The target is a DUF86 domain-containing protein from Acidobacteriota.

Target sequence: MAREELYLQDIIEAANTIEHFLKDVSKEEFLASELLRSAVLHKLTIIGEAAARISNDLKSCYPNVE

Starting antibody Fv, numbered sequentially along each chain: VH: EVQLVESGGGLVKPGGSLRLSCAASGYTSNIVPMHWVRQAPGKGLEWIGYIYPSSGATHYNEKFKTRFTISVDKAKNSAYLQMNSLRAEDTAVYYCTRETIYYSALAYWGQGTLVTVSS VL: DIQMTQSPSSLSASVGDRVTITCRASEDIYRKLAWYQQKPGKVPKLLIYDASNLQTGVPSRFSGTGSGTDYTLTISSLQPEDVATYFCQQSRSDSWTFGQGTKLEIK

In silico complex, binder last:
């Protein structure tokens, strides 16, 4: 479905952005940066929401499949 | 709590243009589509289209796609309906509506804004 | 576009009656079907999503069933406050469509 494509594209873009944000960033640098932690959390939230939407859309189409 | 408030309705002459606004407040997400729906006086509901705010992708009822444009300003949590070449049959209450992150149905509705197209 | 045909167009029933309203899609919509209630002078309100799921705050006398092309909204015991127009709506395609509506009145 075209809608699932939109959600998947957002997941991929958010994941790639997180990878870019964290490139060559140490644990200590990450923990010291509220800006970076907030940016990563925002992208993780997008991933979680898009994944949940795909799962729920699939479940609603096929209520008898476990 | 999601709230939607439409504005920009009013009287316009045939052939004119009007831009409606929808301000969203409460929990908002760029992956939840925003829709426009209209209802002519005494008539049923008519779906106009939606926008996916993250990418700006739009989908329209074929009836409207040459005259109406949906857009979003993510910074303002707002969606817009640009209506051009208006006709008398476009007279209606225009609703802004929104899905949830859980299901594809119009869970949230604004109060609507009246557009009257008359000479 | 997927056409949604609602029936009946209007009906009158008595308080306590079991009321059914049907909605037929022109093709399989895979249970992507919602029901809305619009009371006179009010904005529409979501009752049921995904054919059979009751929206939060909707009385349990409302229920939905169906699959494929045929869907039904049931009010198990009609109450005076259920006077409204009811709409079905499919979300299977990217071009959403509403049924024409069913006006429900109390005798």
């Amino acid at each position: 479905m075209a809608r699932e494509e939109l959600y998947l594209q957002d997941i991929i873009e958010a994941a790639n952005t997180i990878e870019h944000f964290l490139k060559d960033v140490s644990k200590e640098e990450f923990l010291a940066s509220e800006l970076l932690r907030s940016a990563v959390l925002h992208k993780l939230t997008i991933i979680g929401e898009a994944a949940a939407r795909i799962s729920n859309d699939l479940k609603s189409c096929y209520p008898n499949v476990e | 709590e999601v709230q939607l408030v439409e504005s920009g309705g009013g009287l316009v002459k045939p052939g004119g243009s009007l831009r409606l606004s929808c301000a969203a407040s409460g929990y908002t997400s760029n992956i939840v589509p925003m829709h426009w729906v209209r209802q002519a006086p005494g008539k049923g509901l008519e779906w106009i289209g939606y926008i996916y705010p993250s990418s700006g992708a739009t989908h329209y009822n074929e009836k409207f796609k040459t005259r109406f444009t949906i857009s979003v300003d993510k910074a303002k949590n707002s969606a817009y309906l640009q209506m051009n070449s208006l006709r008398a049959e476009d007279t209606a209450v225009y609703y802004c509506t929104r899905e949830t992150i859980y299901y594809s149905a119009l869970a949230y509705w604004g109060q609507g804004t009246l557009v009257t197209v008359s000479s | 576009d997927i056409q949604m045909t609602q029936s009946p167009s209007s009906l009158s029933a008595s308080v306590g009656d079991r009321v059914t309203i049907t909605c037929r899609a022109s093709e399989d919509i895979y249970r992507k079907l919602a029901w809305y209630q619009q009371k006179p002078g009010k904005v529409p309100k979501l009752l049921i999503y995904d054919a059979s799921n009751l929206q939060t705050g909707v009385p349990s006398r409302f229920s939905g069933t169906g699959s494929g092309t045929d869907y039904t909204l049931t009010i198990s015991s009609l109450q005076p406050e259920d006077v409204a127009t009811y709409f079905c709506q499919q979300s299977r395609s990217d071009s959403w469509t509403f049924g024409q509506g069913t006006k429900l009145e109390i005798k």

Every structure and outcome here is a computational prediction, and none has been checked by experiment.

## Leucine at VH 52

We begin with VH Y52L, which is predicted to be tolerated. In CDR-H2, the tyrosine rests against target L6, Y7 and D10 and hydrogen-bonds to D10. Leucine gives up D10 but keeps L6 and Y7, while VH I31 picks up contact with target Y7. The hydrophobic contact seems to matter more here than the hydroxyl. With nothing gained overall, the starting design remains the parent sequence.

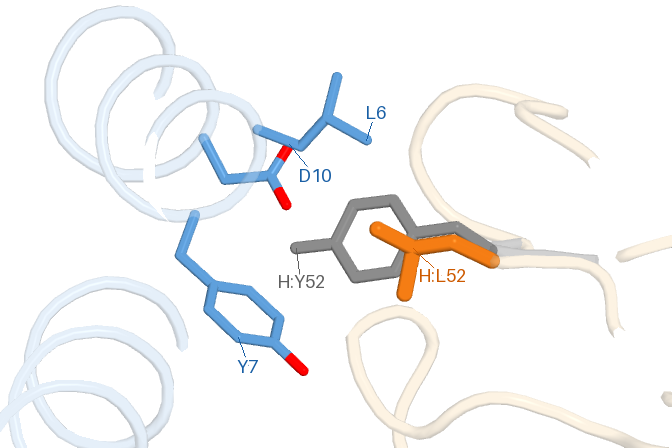
VH Y52L beside target L6, Y7 and D10, with the old side chain in gray, the new in orange and target residues in blue. These views use one predicted model apiece and draw its polar contacts as dashes; only those that persist from model to model count as bonds in the text.

## Swaps in three loops

Together, VH S54G, VH T100R and VL Y30I are expected to reduce affinity. In the parent, VH S54 hydrogen-bonds to target D10, the VH T100 backbone bonds to target R53, and VL Y30 lies against target C61. The variant cannot be placed reliably. Losing the serine hydroxyl could hurt, as could bringing arginine near R53, but we cannot separate the effects.

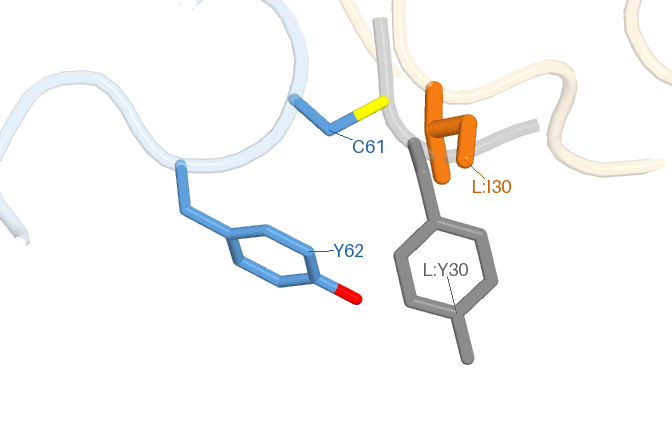
VL Y30I with target C61 and Y62.

## VH 99 and 101

Next come VH E99R and I101L, a pair predicted to be severely damaging. VH E99, in CDR-H3, forms salt bridges with target R3 and R53, whereas VH I101 only grazes the target. No dependable complex emerges. Putting a positive charge between those arginines is the likelier culprit, although it is not tested alone.

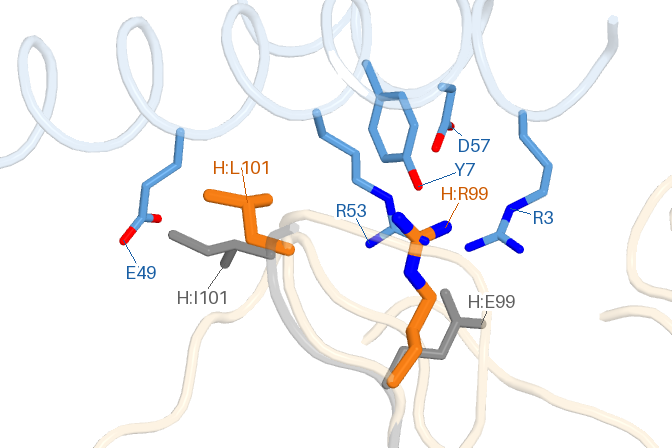
VH E99R and I101L, overlaid on the parent's pose, with target R3, Y7, E49, R53 and D57.

## VH 31, VH 104 and VL 32

Combining VH I31N, VH S104L and VL K32Q is expected to reduce affinity sharply. Consider what the original residues do. VH I31 sits against target E49 and A50, and VH S104 hydrogen-bonds to target R3 and R53. VL K32 pairs with target D57 and also contacts S60 and C61. The variant removes a hydrophobic group, a hydroxyl and a charge at once, and its position is too uncertain to tell us which matters.

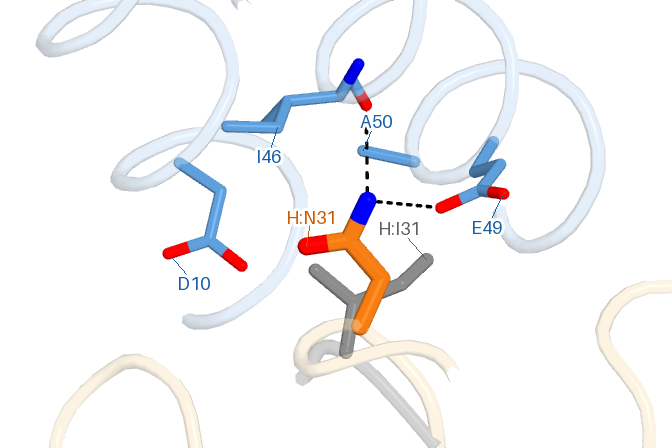
VH I31N with target D10, I46, E49 and A50.

## Arginine at VH 55

Now take VH S55R, which is predicted to be advantageous. Serine at this CDR-H2 position only brushes target L6. Arginine extends along target L6, Q9 and D10, hydrogen-bonds to Q9, and forms salt bridges with D10 and E13. Nearby, VH A57 also settles against target L6. A long side chain with a positive tip appears well matched to this acidic stretch of helix. This variant becomes the parent sequence.

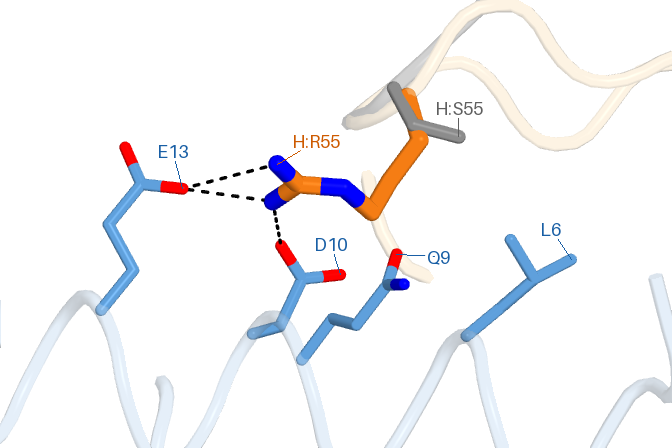
VH S55R with target L6, Q9, D10 and E13.

## VH 29, 59 and 101

With VH S29H, H59W and I101G, we expect reduced affinity. Histidine at VH 29 preserves the hydrogen bond to target E49. Tryptophan at VH 59 trades a bond to the target M1 backbone for contact with L6, and glycine at VH 101 largely loses touch with target E49. Elsewhere, VH S104 loses its bond to target R53, and the contacts of VH R55 shift. Glycine may loosen CDR-H3, but with gains and losses mixed, the cause stays open.

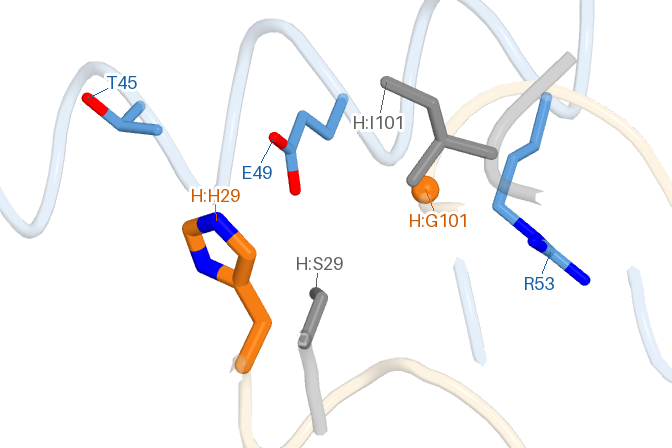
VH S29H and I101G with target T45, E49 and R53.

## VH 101 and 103

The pair VH I101R and Y103I is predicted to be tolerated. Arginine keeps the contact with target E49, adds a salt bridge to it, and bonds through its backbone to target R53. Either residue at VH 103 only skims R53. Meanwhile, the hydrogen bonds from VH S29 to target E49 and from VH R55 to target Q9 disappear, perhaps cancelling the gain. The parent stays.

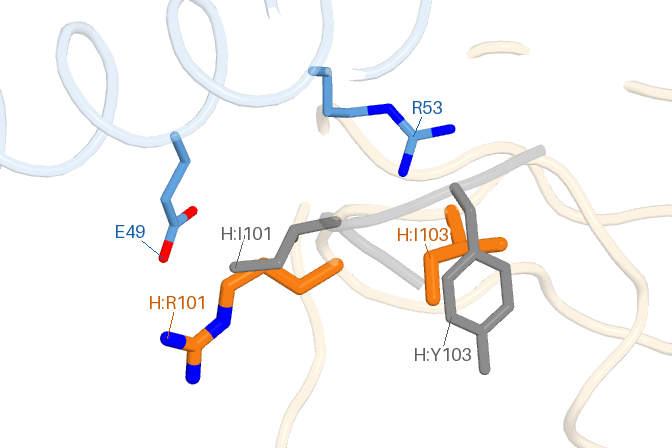
VH I101R and Y103I with target E49 and R53.

## VH 29, VH 55 and VL 30

A large reduction in affinity is expected from VH S29N, VH R55L and VL Y30F. The model finds no trustworthy arrangement. The swaps at VH 29, beside target E49, and VL 30, beside target C61, are chemically modest. Leucine at VH 55, however, cannot form salt bridges with target D10 and E13, which makes it the leading suspect.

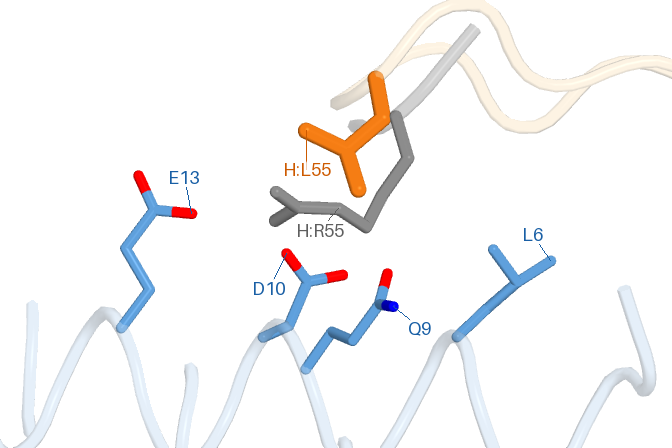
VH R55L, overlaid on the parent's pose, with target L6, Q9, D10 and E13.

## VH 31, 52 and 99

VH I31Q, Y52L and E99W together are predicted to be highly damaging, and the binding geometry is unresolved. Leucine at VH 52 was tolerated in the starting design, so we look to the other swaps. Glutamine puts a polar group where isoleucine meets target D10, E49 and A50. Tryptophan replaces the charge partner of target R3 and R53 with a bulky ring. Either could be responsible.

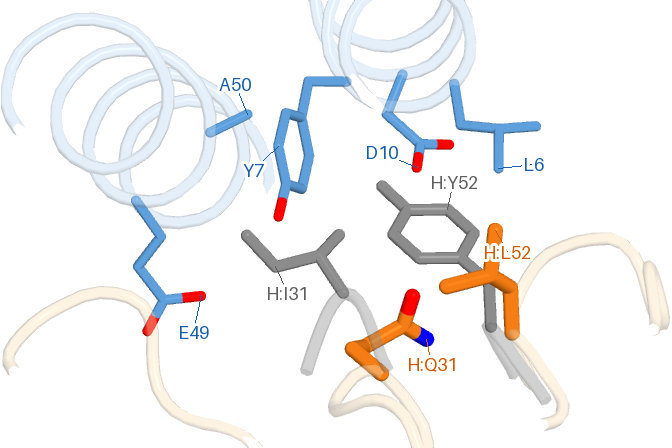
VH Y52L and I31Q, overlaid on the parent's pose, with target L6, Y7, D10, E49 and A50.

## Arginine at VH 52

On its own, VH Y52R is expected to reduce affinity greatly. You might imagine arginine pairing with target D10, but no convincing complex forms. The tyrosine also covers target L6 and Y7, with R3 nearby. Since leucine was tolerated, we can infer that this site prefers a hydrophobic side chain to a positive one.

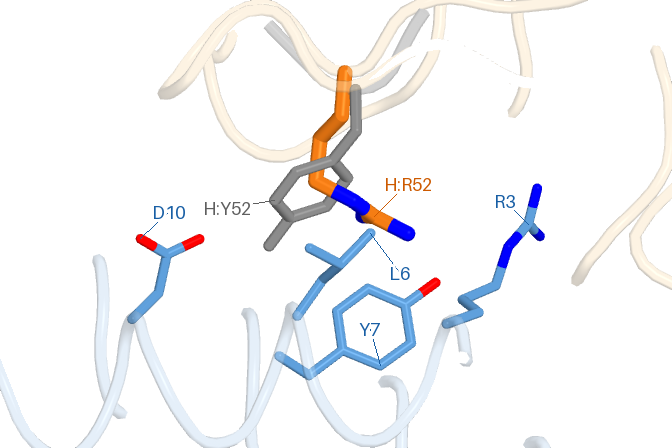
VH Y52R, overlaid on the parent's pose, with target R3, L6, Y7 and D10.

## Arginine at VH 54

The single swap VH S54R is predicted to be damaging. Serine's hydrogen bond to target D10 is given up, and the variant has no reliable placement. Arginine may be too large here, or too close to VH R55. The earlier glycine variant also fared badly, which is consistent with a need for a small hydrogen-bond donor.

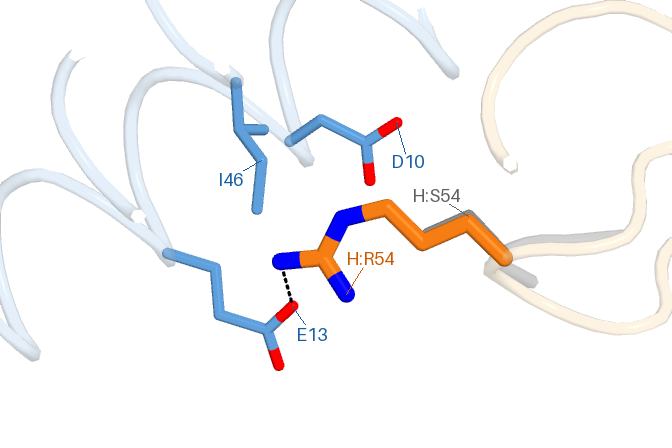
VH S54R with target D10, E13 and I46.

## VH 35 and VL 94

For VH H35Y with VL D94L, the prediction is strongly damaging. VH H35 makes no consistent contact with the target, and VL D94 only grazes target M1, A2 and R3. The variant cannot be positioned with confidence, and these sparse contacts do not explain why. Tyrosine might disturb the antibody's own packing, or the aspartate's charge might help near R3.

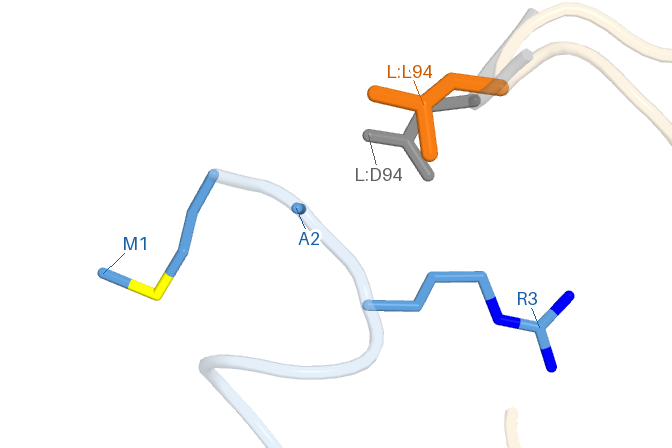
VL D94L with target M1, A2 and R3.

## VH 31, 55 and 101

Here we have VH I31T, R55S and I101L, expected to reduce affinity. Threonine at VH 31 hydrogen-bonds to target E49 but loses D10 and A50. Leucine at VH 101 touches target E49 and R53. Returning VH 55 to serine removes the salt bridges to target D10 and E13, and VH A57 leaves target L6. That reversal undoes an earlier gain and probably explains at least part of the drop.

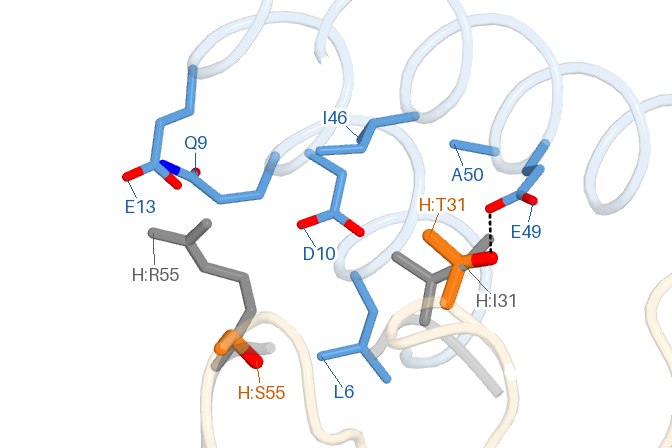
VH I31T and R55S with target L6, Q9, D10, E13, I46, E49 and A50.

## Three swaps in CDR-H2

The set VH Y50E, Y52W and R55V is predicted to be damaging. Glutamate at VH 50 gains a salt bridge to target R3. Tryptophan at VH 52 covers target R3, L6 and Y7 but loses D10, and valine at VH 55 retains only contact with target Q9. The new contacts around R3 apparently cannot make up for those surrendered at D10 and E13.

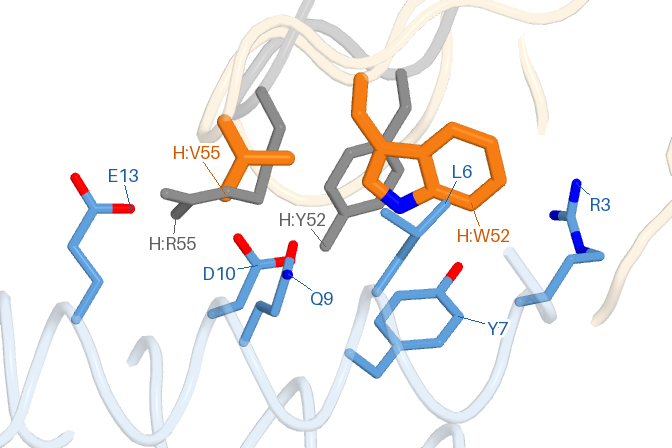
VH R55V and Y52W with target R3, L6, Y7, Q9, D10 and E13.

## Lysine at VH 102

VH Y102K is expected to leave affinity essentially unchanged. Both residues hydrogen-bond to target N56 through their backbone, which probably explains why such different side chains are interchangeable. We keep the parent.

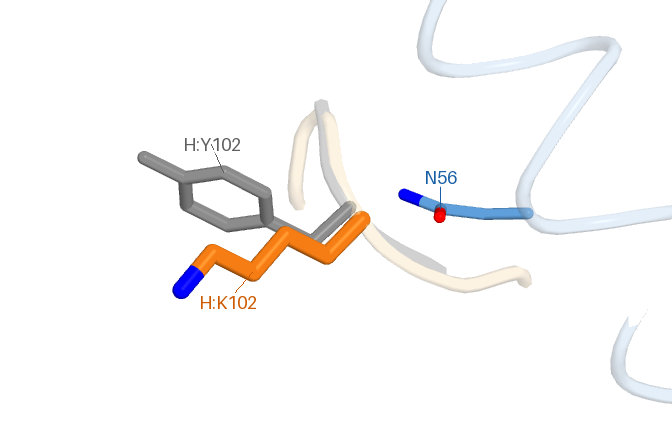
VH Y102K with target N56.

## VH 33 and 100

Pairing VH P33F with T100S is expected to enhance affinity substantially. Proline in CDR-H1 hardly reaches target R3 and R53, whereas phenylalanine lies against target R3, L6 and Y7. Serine at VH 100 keeps the backbone bond to target R53, and VH S29 loses its bond to target E49. The ring filling an underused space is the natural explanation, though neither swap is tested alone. Both enter the parent sequence.

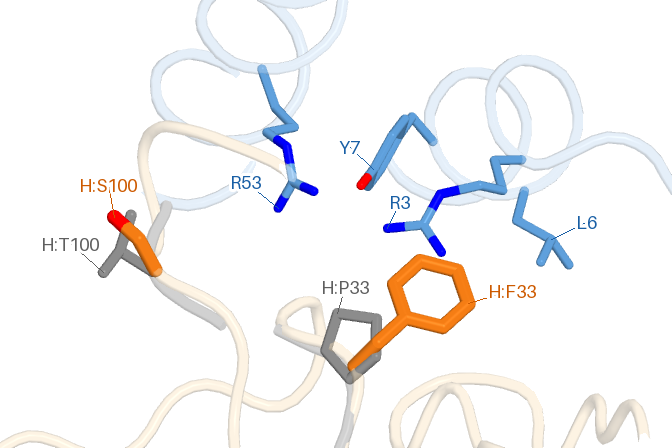
VH P33F and T100S with target R3, L6, Y7 and R53.

## VH 31 and 104

VH I31V with S104T is predicted to be tolerated. Valine keeps isoleucine's contacts with target D10, E49 and A50, while the hydroxyl at VH 104 switches from target R53 to D57. VH S29 regains its bond to target E49, but VL Y30 leaves target C61 and VL K32 loses its salt bridge to D57. These exchanges seem to balance, and the parent stands.

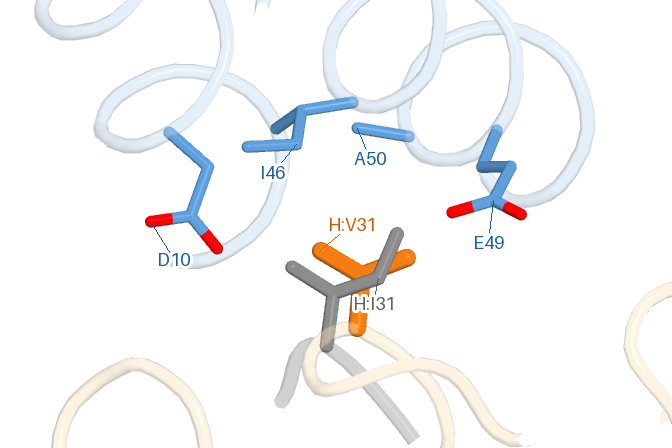
VH I31V with target D10, I46, E49 and A50.

## VH 31, 50 and 103

Combining VH I31V with Y50H and Y103Q is predicted to be advantageous. Valine again preserves its contacts, and VH S29 again bonds to target E49. As before the swaps, VH 50 only skims target R3, and VH 103 only skims R53. VL R31 loses contact with target P63, and VL K32 loses its salt bridge to target D57. These contacts do not account for the improvement. Valine brought no gain in the previous combination, so the tyrosine replacements may contribute, but neither is isolated. All three swaps are kept.

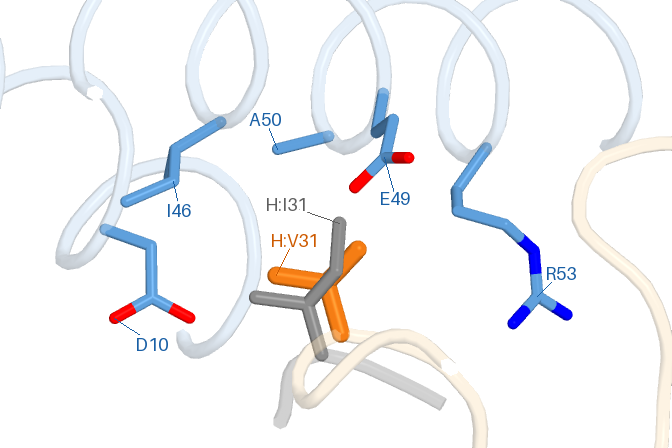
VH I31V with target D10, I46, E49, A50 and R53.

## What the predictions favor

The best design carries VH I31V, P33F, Y50H, S55R, T100S and Y103Q. Its interface is modelled with confidence, and its predicted binding is far better than that of the starting design.

Best design: VH: EVQLVESGGGLVKPGGSLRLSCAASGYTSNVVFMHWVRQAPGKGLEWIGHIYPSRGATHYNEKFKTRFTISVDKAKNSAYLQMNSLRAEDTAVYYCTRESIYQSALAYWGQGTLVTVSS VL: DIQMTQSPSSLSASVGDRVTITCRASEDIYRKLAWYQQKPGKVPKLLIYDASNLQTGVPSRFSGTGSGTDYTLTISSLQPEDVATYFCQQSRSDSWTFGQGTKLEIK

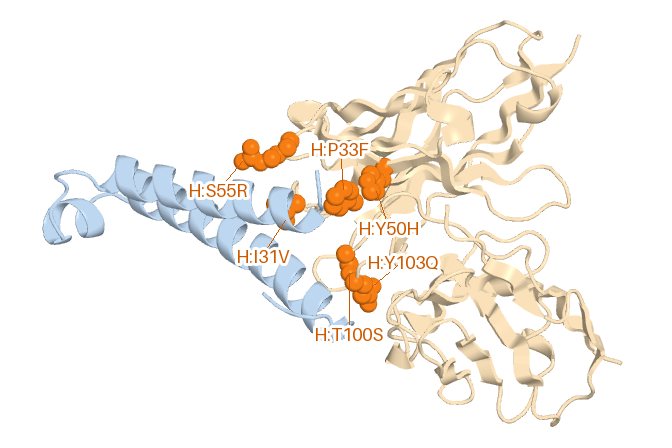
The whole complex, with the target in pale blue, the binder in pale orange and side chains that differ from the start as orange spheres.

So what does this target want? Around target R3, L6 and Y7, the predictions favor hydrophobic coverage, with phenylalanine at VH 33 and tyrosine or leucine at VH 52. At target D10 and E13, they favor the reach and charge of VH R55, beside the small hydroxyl of VH S54. Target R3 and R53 appear to want an acidic partner, VH E99.

Near target E49 and A50, the models favor valine or isoleucine at VH 31, with hydrogen bonds to E49 from VH Y27 and S29. The CDR-H3 backbone engages target R53 and N56, leaving some freedom in the side chains at VH 101 and 102. VH S104 supplies further hydrogen bonds, and VL K32 and D50 cover the edge at target D57, S60 and C61.

The predictions argue against arginine at VH 52 or 54 and against giving it up at VH 55. More tentatively, because the evidence comes from combined swaps, they discourage removing the acid at VH 99, making VH 31 polar, or pairing VH H35Y with VL D94L.